# A nanobody on a metallophosphoesterase: reading the interface side chain by side chain

The site poses a mixed chemical problem. Greasy side chains on the target's strands want to be covered by greasy partners, while acidic, basic and polar groups in the nearby loops want partners of their own. A binder has to satisfy both kinds of neighbour at once.

The target is a metallophosphoesterase from Paenibacillus, a member of a family of enzymes that use metal ions to cut phosphate esters. The binder is a nanobody, a single antibody domain that usually makes contact through three loops, CDR1 to CDR3. Structures and binding effects alike are computed, the effects being predicted by scoring modelled interfaces; nothing here is measured.

Target sequence: MKRTIMISDIHGCIDQLNQMLHCIKFNSIDDQLILLGDYVDRGPNSKAVVDKVIELVSMHNAIALRGNHDQRLVDLINNDSALIRSKFIEHGGIQTLQSYCDINNMNNEISDEILNQAKDTIKTFLVIT
Starting nanobody: QVQLQESGGGVVGPGGSLRLACAFSGRTSGILLAAWFRQTPGEERDFVAAIQFDNGRLSYGDFVEGRFTITRDNAKNTVNLQMNFLKPEDTADYYCAAVLRGDDGTKKLYWGQGTQVTVSS

Predicted structure:
């Protein structure tokens, strides 16, 4: 028996995502997973969620859509401007940056080092969404 | 709200072909993905094929085995499923589905009413 499973608005909640997949006994052979976007921002570990989404698409035949929060991250990486930074922070993006860097004190500042650390992952994410 | 209408179902012999169409009407802006599913009585809907609207990525259920092709026709505002080399196991009601971004930013799933495909042995 095959199921179609749609998940939206994960927002960095990697533990909740993993627990949900475990509880429903997700089976990539029998199930079609469709991820509806908004994987980043607000929650504690956006990097882990993006990495998991890439894995689910690449190895488990998932379909992943790009949400508005995800697009703001892509825009920040590709075209860093004051306006893009401002909108990114306004919508909960500081937690996303924290997940990509070992930074003890983020004062709503975005650095080239943080953006570089996310760059290869976001390039892959862009292709698969 | 968006409306989805399937057409093209019918009866064919084994090895035959059918082409299903899903026409979108009403509020059609913001479609993120269109898909085909199928259902036999007493079972859950099986995923057949999907096309993502923003990047053109195609996905197919394992049982398709290269026999079906999903395409999008922007001029006719349809998504089509070409089904070749049909088997009796392909007999089912085929449903079109679409995921749209709503006015409030949420994603919503919409279904058509279905079209019957019968492959007689």
């Amino acid at each position: 028996m095959k199921r179609t499973i749609m998940i939206s608005d994960i927002h960095g909640c990697i533990d909740q995502l993993n627990q949900m997949l475990h509880c429903i006994k997700f089976n990539s052979i029998d199930d079609q997973l469709i991820l509806l976007g908004d994987y980043v921002d607000r929650g504690p570990n956006s990097k882990a969620v993006v990495d998991k989404v890439i894995e689910l698409v690449s190895m488990h035949n998932a379909i992943a859509l790009r949400g508005n929060h995800d697009q703001r991250l892509v825009d920040l990486i590709n075209n860093d401007s004051a306006l893009i930074r401002s909108k990114f922070i306004e919508h909960g993006g500081i937690q996303t940056l924290q997940s990509y860097c070992d930074i003890n004190n983020m004062n709503n500042e975005i650095s080239d080092e943080i953006l570089n650390q996310a760059k290869d992952t976001i390039k892959t994410f862009l292709v698969i969404t | 709200q968006v409306q989805l209408q399937e057409s093209g179902g019918g009866v064919v012999g084994p090895g035959g072909s059918l082409r299903l169409a899903c026409a979108f009407s009403g509020r059609t802006s913001g479609i993120l993905l269109a898909a085909w599913f199928r259902q036999t009585p007493g079972e859950e809907r099986d995923f057949v094929a999907a096309i993502q609207f923003d990047n053109g990525r195609l996905s197919y259920g394992d049982f398709v085995e290269g026999r079906f092709t999903i395409t999008r026709d922007n001029a006719k505002n349809t998504v089509n499923l070409q089904m070749n080399f049909l088997k009796p196991e392909d007999t089912a009601d085929y449903y079109c589905a679409a995921v749209l971004r709503g006015d409030d930013g949420t994603k919503k799933l919409y279904w058509g009413q279905g079209t019957q495909v019968t492959v007689s042995s």

Residues are counted straight along each chain, not by an antibody numbering scheme. In the starting model, the binder's L32 and L33 (CDR1) cover the target's L65. Q52 (CDR2) lies against I63 and L65, and its side chain hydrogen-bonds to the backbone of A64. In CDR3, V99 and K107 meet L36, K107 also forms a salt bridge with D38, R101 hydrogen-bonds to the backbone of R66, and L109 covers M6. Framework residues F37 and F47 add contacts to T4, Q32 and I63. This design is the first current lead, and each mutant is compared with the lead of the moment.

## The target's M6 strand and its V127–I128 helix

Problem: R57 sits in CDR2 and L109 in CDR3. How does the R57V/L109F mutant stack up against the current lead on binding?

Solution: It is predicted to fall behind, so the lead stays. In the lead, R57 only grazes the target's V127 and I128, while L109 covers M6. The model of the mutant settles on no trustworthy placement, so its new contacts can't be read. Phenylalanine is bulkier than leucine and may crowd M6, but with two mutations made together neither can be blamed alone.

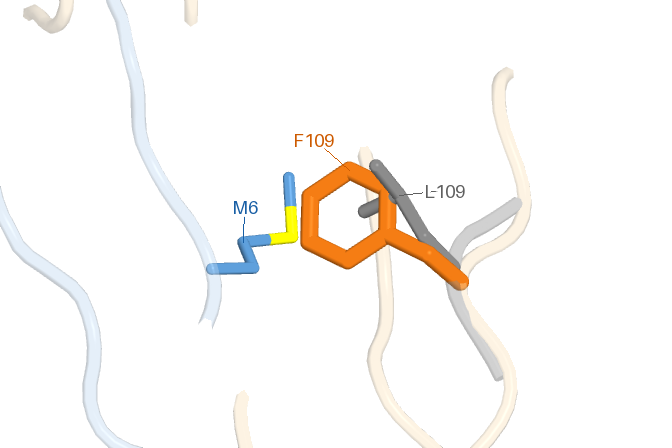
Close-up of L109F with the target's M6; the old side chain is gray, the new one orange and the target's residue blue. Throughout, dashed lines are the polar contacts of just the one model drawn; some don't hold up in repeat predictions, and the text doesn't count them.

Problem: Is R57F, a mutation in CDR2 alone, likely to strengthen binding?

Solution: No, it probably weakens it, and the current lead is kept. R57 has only a light touch on the target's V127 and I128, and the model offers no reliable position for F57. An aromatic ring might be expected to suit two greasy neighbours, so the contacts do not explain this result.

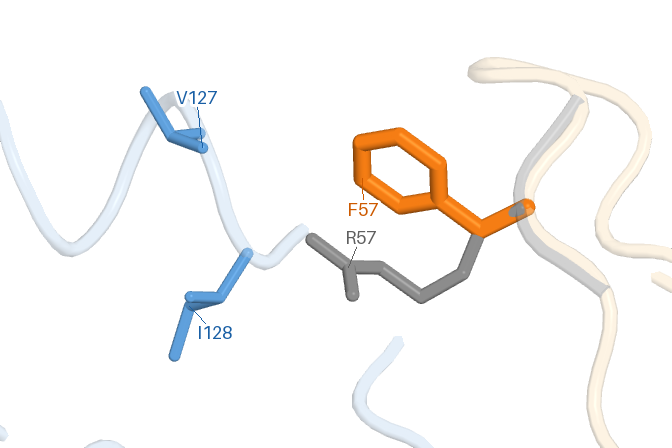
Close-up of R57F, laid onto the earlier design's pose, with the target's V127 and I128.

## The target's L65, L36 and M6

Problem: L32 is in CDR1 and L109 in CDR3. Is the L32F/L109V mutant a poorer binder of the target than the current lead?

Solution: Yes, a poorer binder by prediction, and the lead is unchanged. L32 covers the target's L65 and L109 covers M6; neither replacement is placed with confidence. One side chain grows and the other shrinks, so a plausible reading is that the greasy fit is disturbed, though the pair doesn't show at which position.

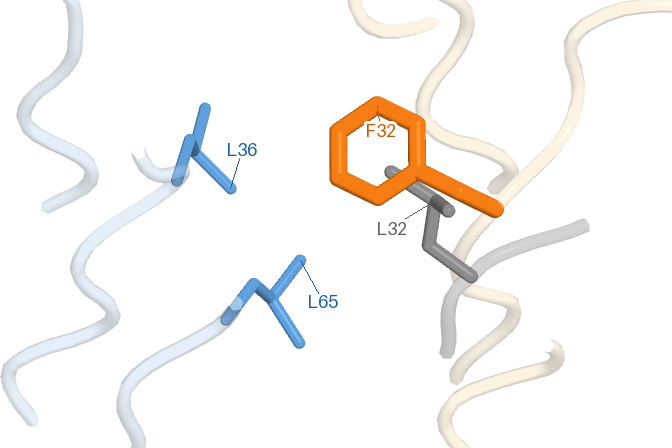
Close-up of L32F with the target's L36 and L65.

Problem: K107 and L109 are near neighbours in CDR3. Would the K107I/L109V mutant damage the interface between this binder and the target?

Solution: Yes, binding likely suffers, and the current lead holds its place. K107 lies against the target's L36 and forms a salt bridge with D38, while L109 covers M6. The mutant's own contacts can't be trusted. Isoleucine carries no charge, so it cannot replace the salt bridge, which probably contributes to the loss; the share due to L109V remains unknown.

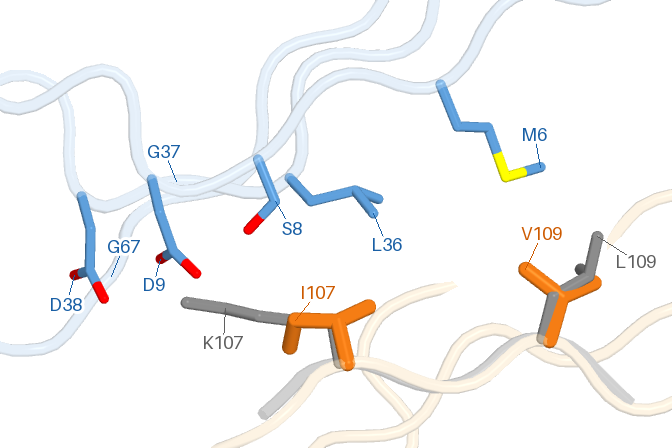
Close-up of K107I and L109V, laid onto the earlier design's pose, with the target's M6, S8, D9, L36, G37, D38 and G67.

Problem: How does L109H, a single mutation in CDR3, compare with the current lead on binding?

Solution: Behind it, according to the prediction, so the lead carries on. L109 covers the target's M6, and no dependable pose emerges for H109. Histidine is more polar than leucine and is probably a poorer match for methionine's greasy side chain. Here the mutation stands alone, so the predicted loss belongs to this position.

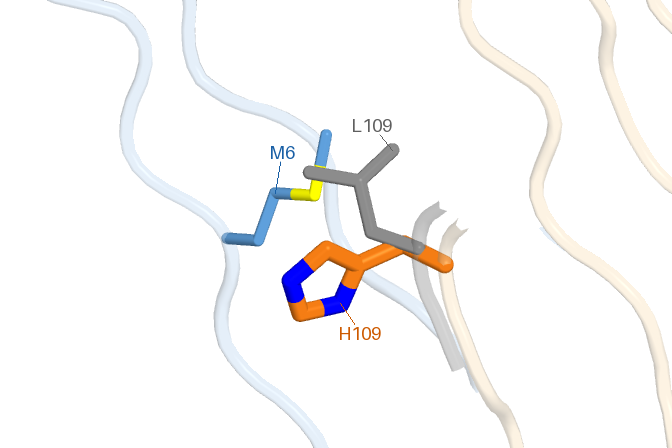
Close-up of L109H, laid onto the earlier design's pose, with the target's M6.

Problem: Is L33V, in CDR1, likely to strengthen binding?

Solution: No, it is predicted to weaken it, and the mutation is not carried forward. L33 rests on the target's L65. Valine is also greasy but smaller, so it may fill the space less well. The mutant has no firm modelled pose to confirm this.

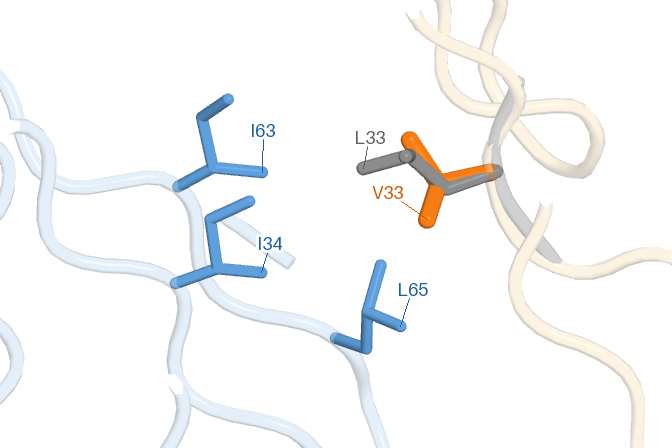
Close-up of L33V, laid onto the earlier design's pose, with the target's I34, I63 and L65.

## CDR2 against the target's helix and strand

Problem: Is the R57L mutant a poorer binder of the target than the current lead?

Solution: Yes, it is expected to be poorer, and R57 stays. The arginine's contact with the target's V127 and I128 is slight, and L57 has no clear placement. Leucine should be at ease beside such residues, so again the contacts leave the loss unexplained.

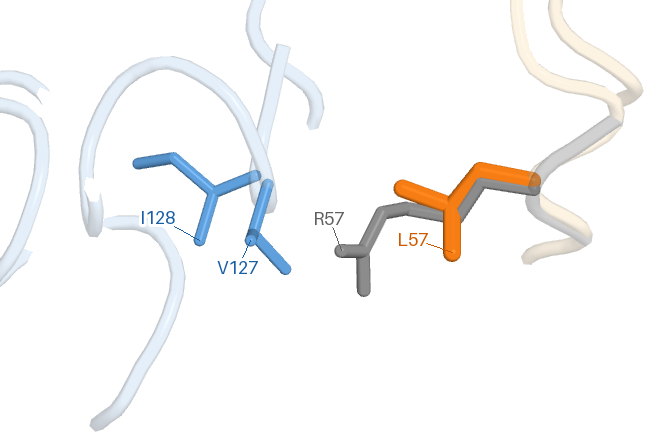
Close-up of R57L, laid onto the earlier design's pose, with the target's V127 and I128.

Problem: D54 and N55 are adjacent in CDR2. Would the D54R/N55S mutant damage the interface?

Solution: No, it likely benefits binding, and by a large predicted margin, so this mutant becomes the current lead. D54 has little contact with the target's T129, whereas R54 lies along R66 and hydrogen-bonds to Q71. There are costs: R54 brings its positive charge close to that of R66, N55's hydrogen bond to the backbone of T129 shrinks to a slight touch by S55, and the binder's R101 loses its hydrogen bond to the backbone of R66. The longer side chain at 54 may help by reaching more of the target, but the two mutations are not separated.

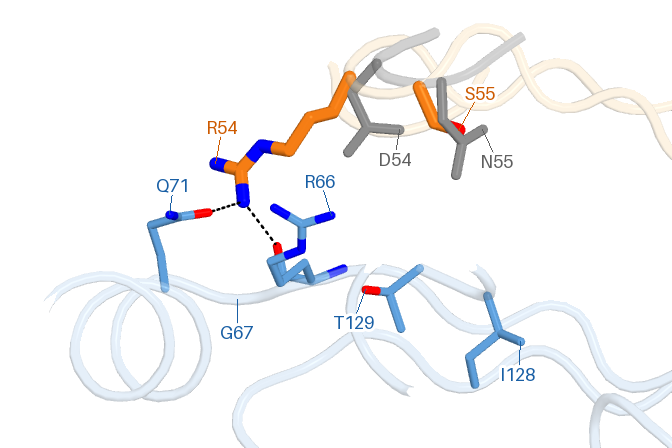
Close-up of D54R and N55S with the target's R66, G67, Q71, I128 and T129.

Problem: How does Q52N, also in CDR2, stack up against the new lead on binding?

Solution: Far behind it, by prediction, so Q52 remains. Q52 lies against the target's I63 and L65, and the model gives no believable pose for N52. Asparagine has the same amide group on a shorter side chain, so it probably cannot cover the two greasy residues as well.

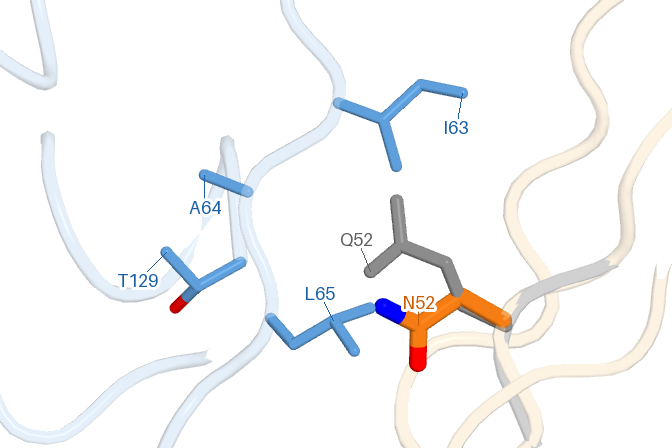
Close-up of Q52N, laid onto the earlier design's pose, with the target's I63, A64, L65 and T129.

## CDR2 and CDR3 across the target's loops

Problem: Position 54 is in CDR2 and position 107 in CDR3. Is the R54D/K107P mutant likely to strengthen binding?

Solution: No, it probably weakens it severely, and the current lead is kept. R54 gives up its contact with the target's R66 and its hydrogen bond to Q71, and D54 finds no lasting partner. K107 in this lead forms salt bridges with both D9 and D38; P107 still touches L36 but has no charge to offer them. That lost charge is a likely contributor, but the pair leaves the blame shared. The binder's R101 also loses its contact with N68.

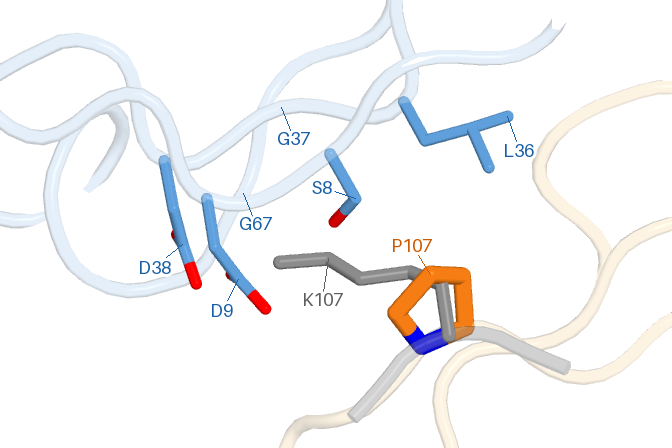
Close-up of K107P with the target's S8, D9, L36, G37, D38 and G67.

Problem: Is the V99T mutant, changed in CDR3, a poorer binder of the target than the current lead?

Solution: Yes, a much poorer one by prediction, and V99 stays. V99 covers the target's L36, while T99 only skims L36 and L65. The two side chains are similar in size, but threonine's hydroxyl is polar, which probably suits this greasy spot less. The binder's L33 also loses its contact with I34.

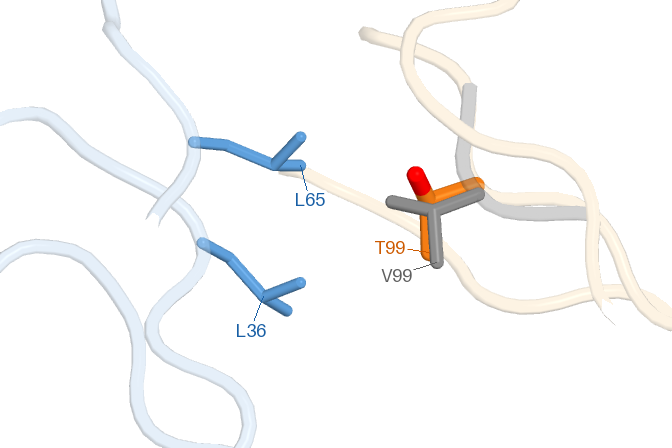
Close-up of V99T with the target's L36 and L65.

Problem: R57V returns, this time on its own and on the newer lead. Does it damage the interface?

Solution: Yes, binding likely suffers badly, and the lead is unchanged. R57 now rests on the target's I128, and V57 keeps no stable contact there. Valine is much shorter than arginine and may simply not reach. The binder's R101 also loses its contact with N68.

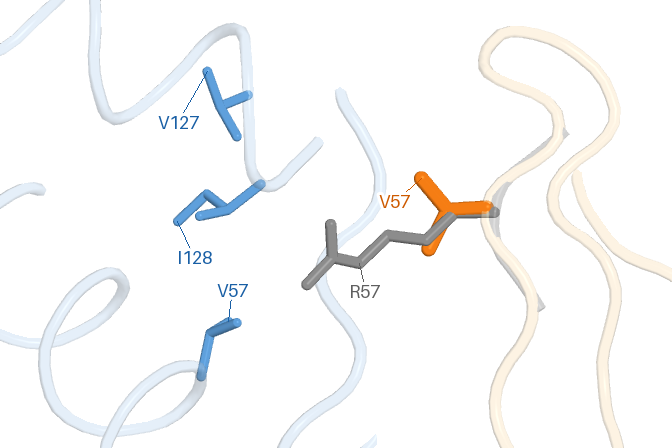
Close-up of R57V with the target's V57, V127 and I128.

## CDR1, CDR2 and CDR3 around the target's L65, R66 and N68

Problem: How does the L32V/R54E mutant, changed in CDR1 and CDR2, compare with the current lead on binding?

Solution: Far behind it, the prediction says, so neither mutation is carried forward. V32 has only a faint contact with the target's L65, where L32 covers it. E54 has no steady partner, while R54 contacts R66 and Q71. Opposite charge alone evidently does not secure a contact between E54 and R66. The smaller valine probably covers less of L65, but the two effects can't be divided.

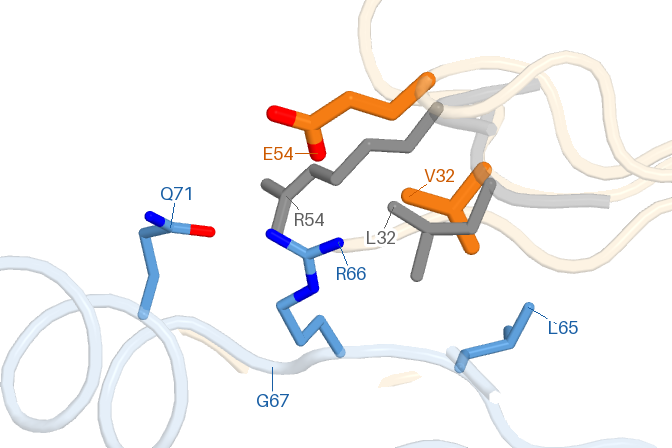
Close-up of R54E and L32V with the target's L65, R66, G67 and Q71.

Problem: Is R101L, a single mutation in CDR3, likely to strengthen binding?

Solution: Yes, likely, and by a large predicted margin; this mutant becomes the current lead. L101 keeps the contact with the target's N68 that R101 had. Elsewhere, Q52 gains a hydrogen bond to the backbone of I128, V99 reaches L65, and K107 gains a hydrogen bond to S8, while R54 loses its bond to Q71. Since the contact at 101 itself hardly changes, the benefit may come through these other gains.

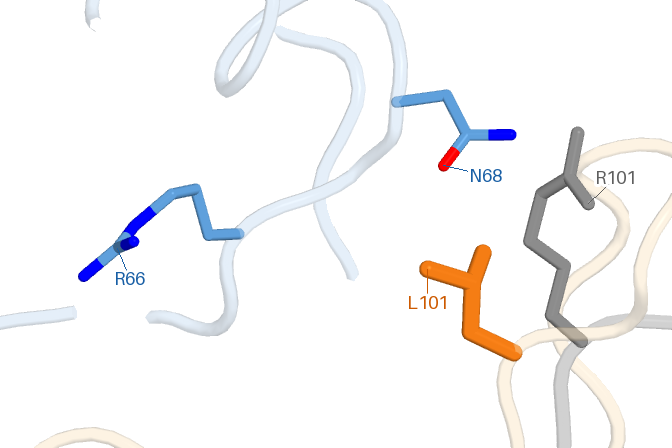
Close-up of R101L with the target's R66 and N68.

## CDR2 and CDR3 over the target's strands and acidic loops

Problem: Is the Q52E mutant, changed in CDR2, a poorer binder of the target than the current lead?

Solution: Yes, far poorer by prediction, and Q52 is retained. Q52 covers the target's I63 and L65, and its side chain hydrogen-bonds to the backbone of A64 and I128. E52 can't be placed reliably. Glutamate is almost the same size but negatively charged, and that charge is probably unwelcome beside greasy residues.

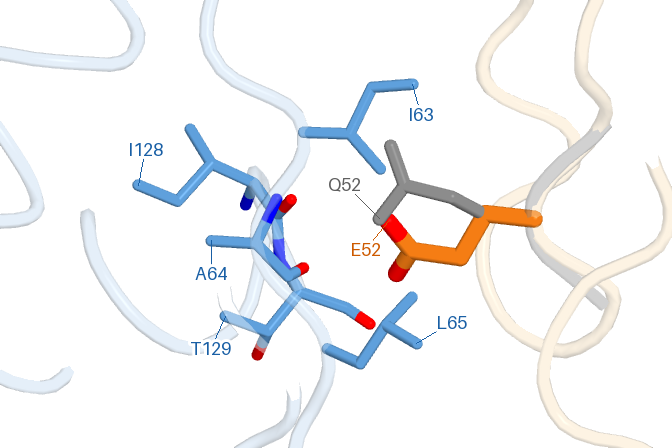
Close-up of Q52E, laid onto the earlier design's pose, with the target's I63, A64, L65, I128 and T129.

Problem: Does S59G, also in CDR2, damage the interface between this binder and the target?

Solution: Yes, binding is expected to suffer, though less drastically than with Q52E, and the lead stands. S59 lies against the target's I63, and G59 makes no steady contact. Glycine has no side chain beyond a hydrogen, so it probably leaves part of I63 uncovered.

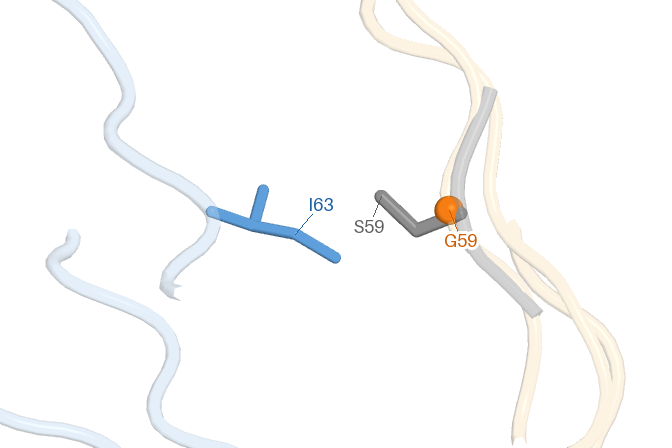
Close-up of S59G with the target's I63.

Problem: How does K107F, a single mutation in CDR3, stack up against the current lead on binding?

Solution: Far behind it, by prediction, so K107 stays. The lysine forms salt bridges with the target's D9 and D38, hydrogen-bonds to S8 and lies against L36. F107 has no convincing pose. Phenylalanine could in principle cover L36, but it has no charge for the two acids, which is the likeliest reason for the loss.

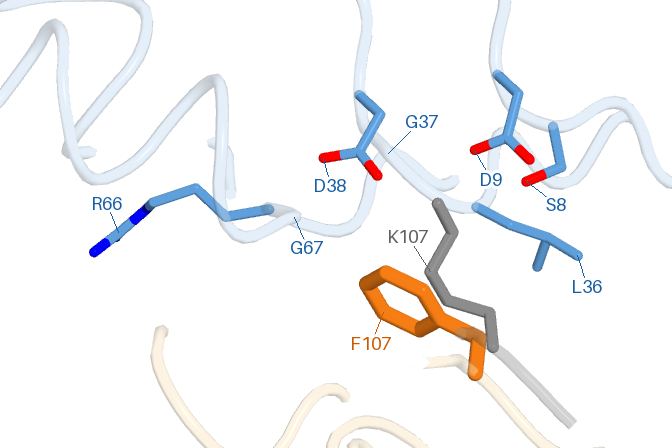
Close-up of K107F, laid onto the earlier design's pose, with the target's S8, D9, L36, G37, D38, R66 and G67.

## The design that stands at the end

The overall best is the R101L mutant, which also carries D54R/N55S. It is predicted to bind far better than the starting nanobody, and its modelled interface is confident.

Final nanobody: QVQLQESGGGVVGPGGSLRLACAFSGRTSGILLAAWFRQTPGEERDFVAAIQFRSGRLSYGDFVEGRFTITRDNAKNTVNLQMNFLKPEDTADYYCAAVLLGDDGTKKLYWGQGTQVTVSS

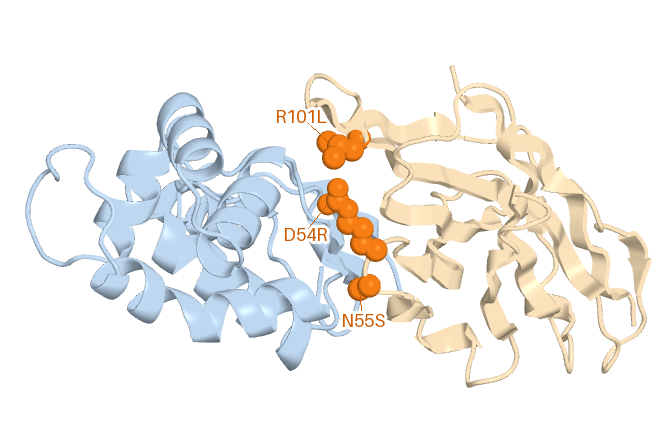
The whole final complex, with the target in pale blue, the binder in pale orange, and the side chains that differ from the start as orange spheres.

## What this target wants from a binder

The predictions favor a greasy core with charge placed precisely at its edge. Over the target's L36 and L65, keep leucine at 33 and valine at 99: the smaller valine at 33 and the polar threonine at 99 each lose ground alone. Leucine at 32 also looks best, though both alternatives were tested only alongside other mutations. Over M6, keep leucine at 109; histidine fails alone, while the evidence against valine and phenylalanine comes only from pairs.

Position 52 wants a neutral side chain of glutamine's full length, since a shorter amide and a negative charge are both predicted to be very costly. Position 59 needs at least serine's small side chain against I63.

Position 107 wants lysine, which can serve D9, D38 and L36 together; avoid uncharged replacements there. Position 57 favors arginine over valine, leucine and phenylalanine, even though its neighbours are greasy and the contacts do not fully say why.

At 54, arginine arrives with N55S in a much improved mutant, and acidic replacements appear only in poorer pairs, so the preference is reasonable but not isolated. At 101, leucine is clearly favored over arginine. The broader lesson is to match the character of each target neighbour, then check the whole interface, because a mutation's predicted benefit may show up away from its own position.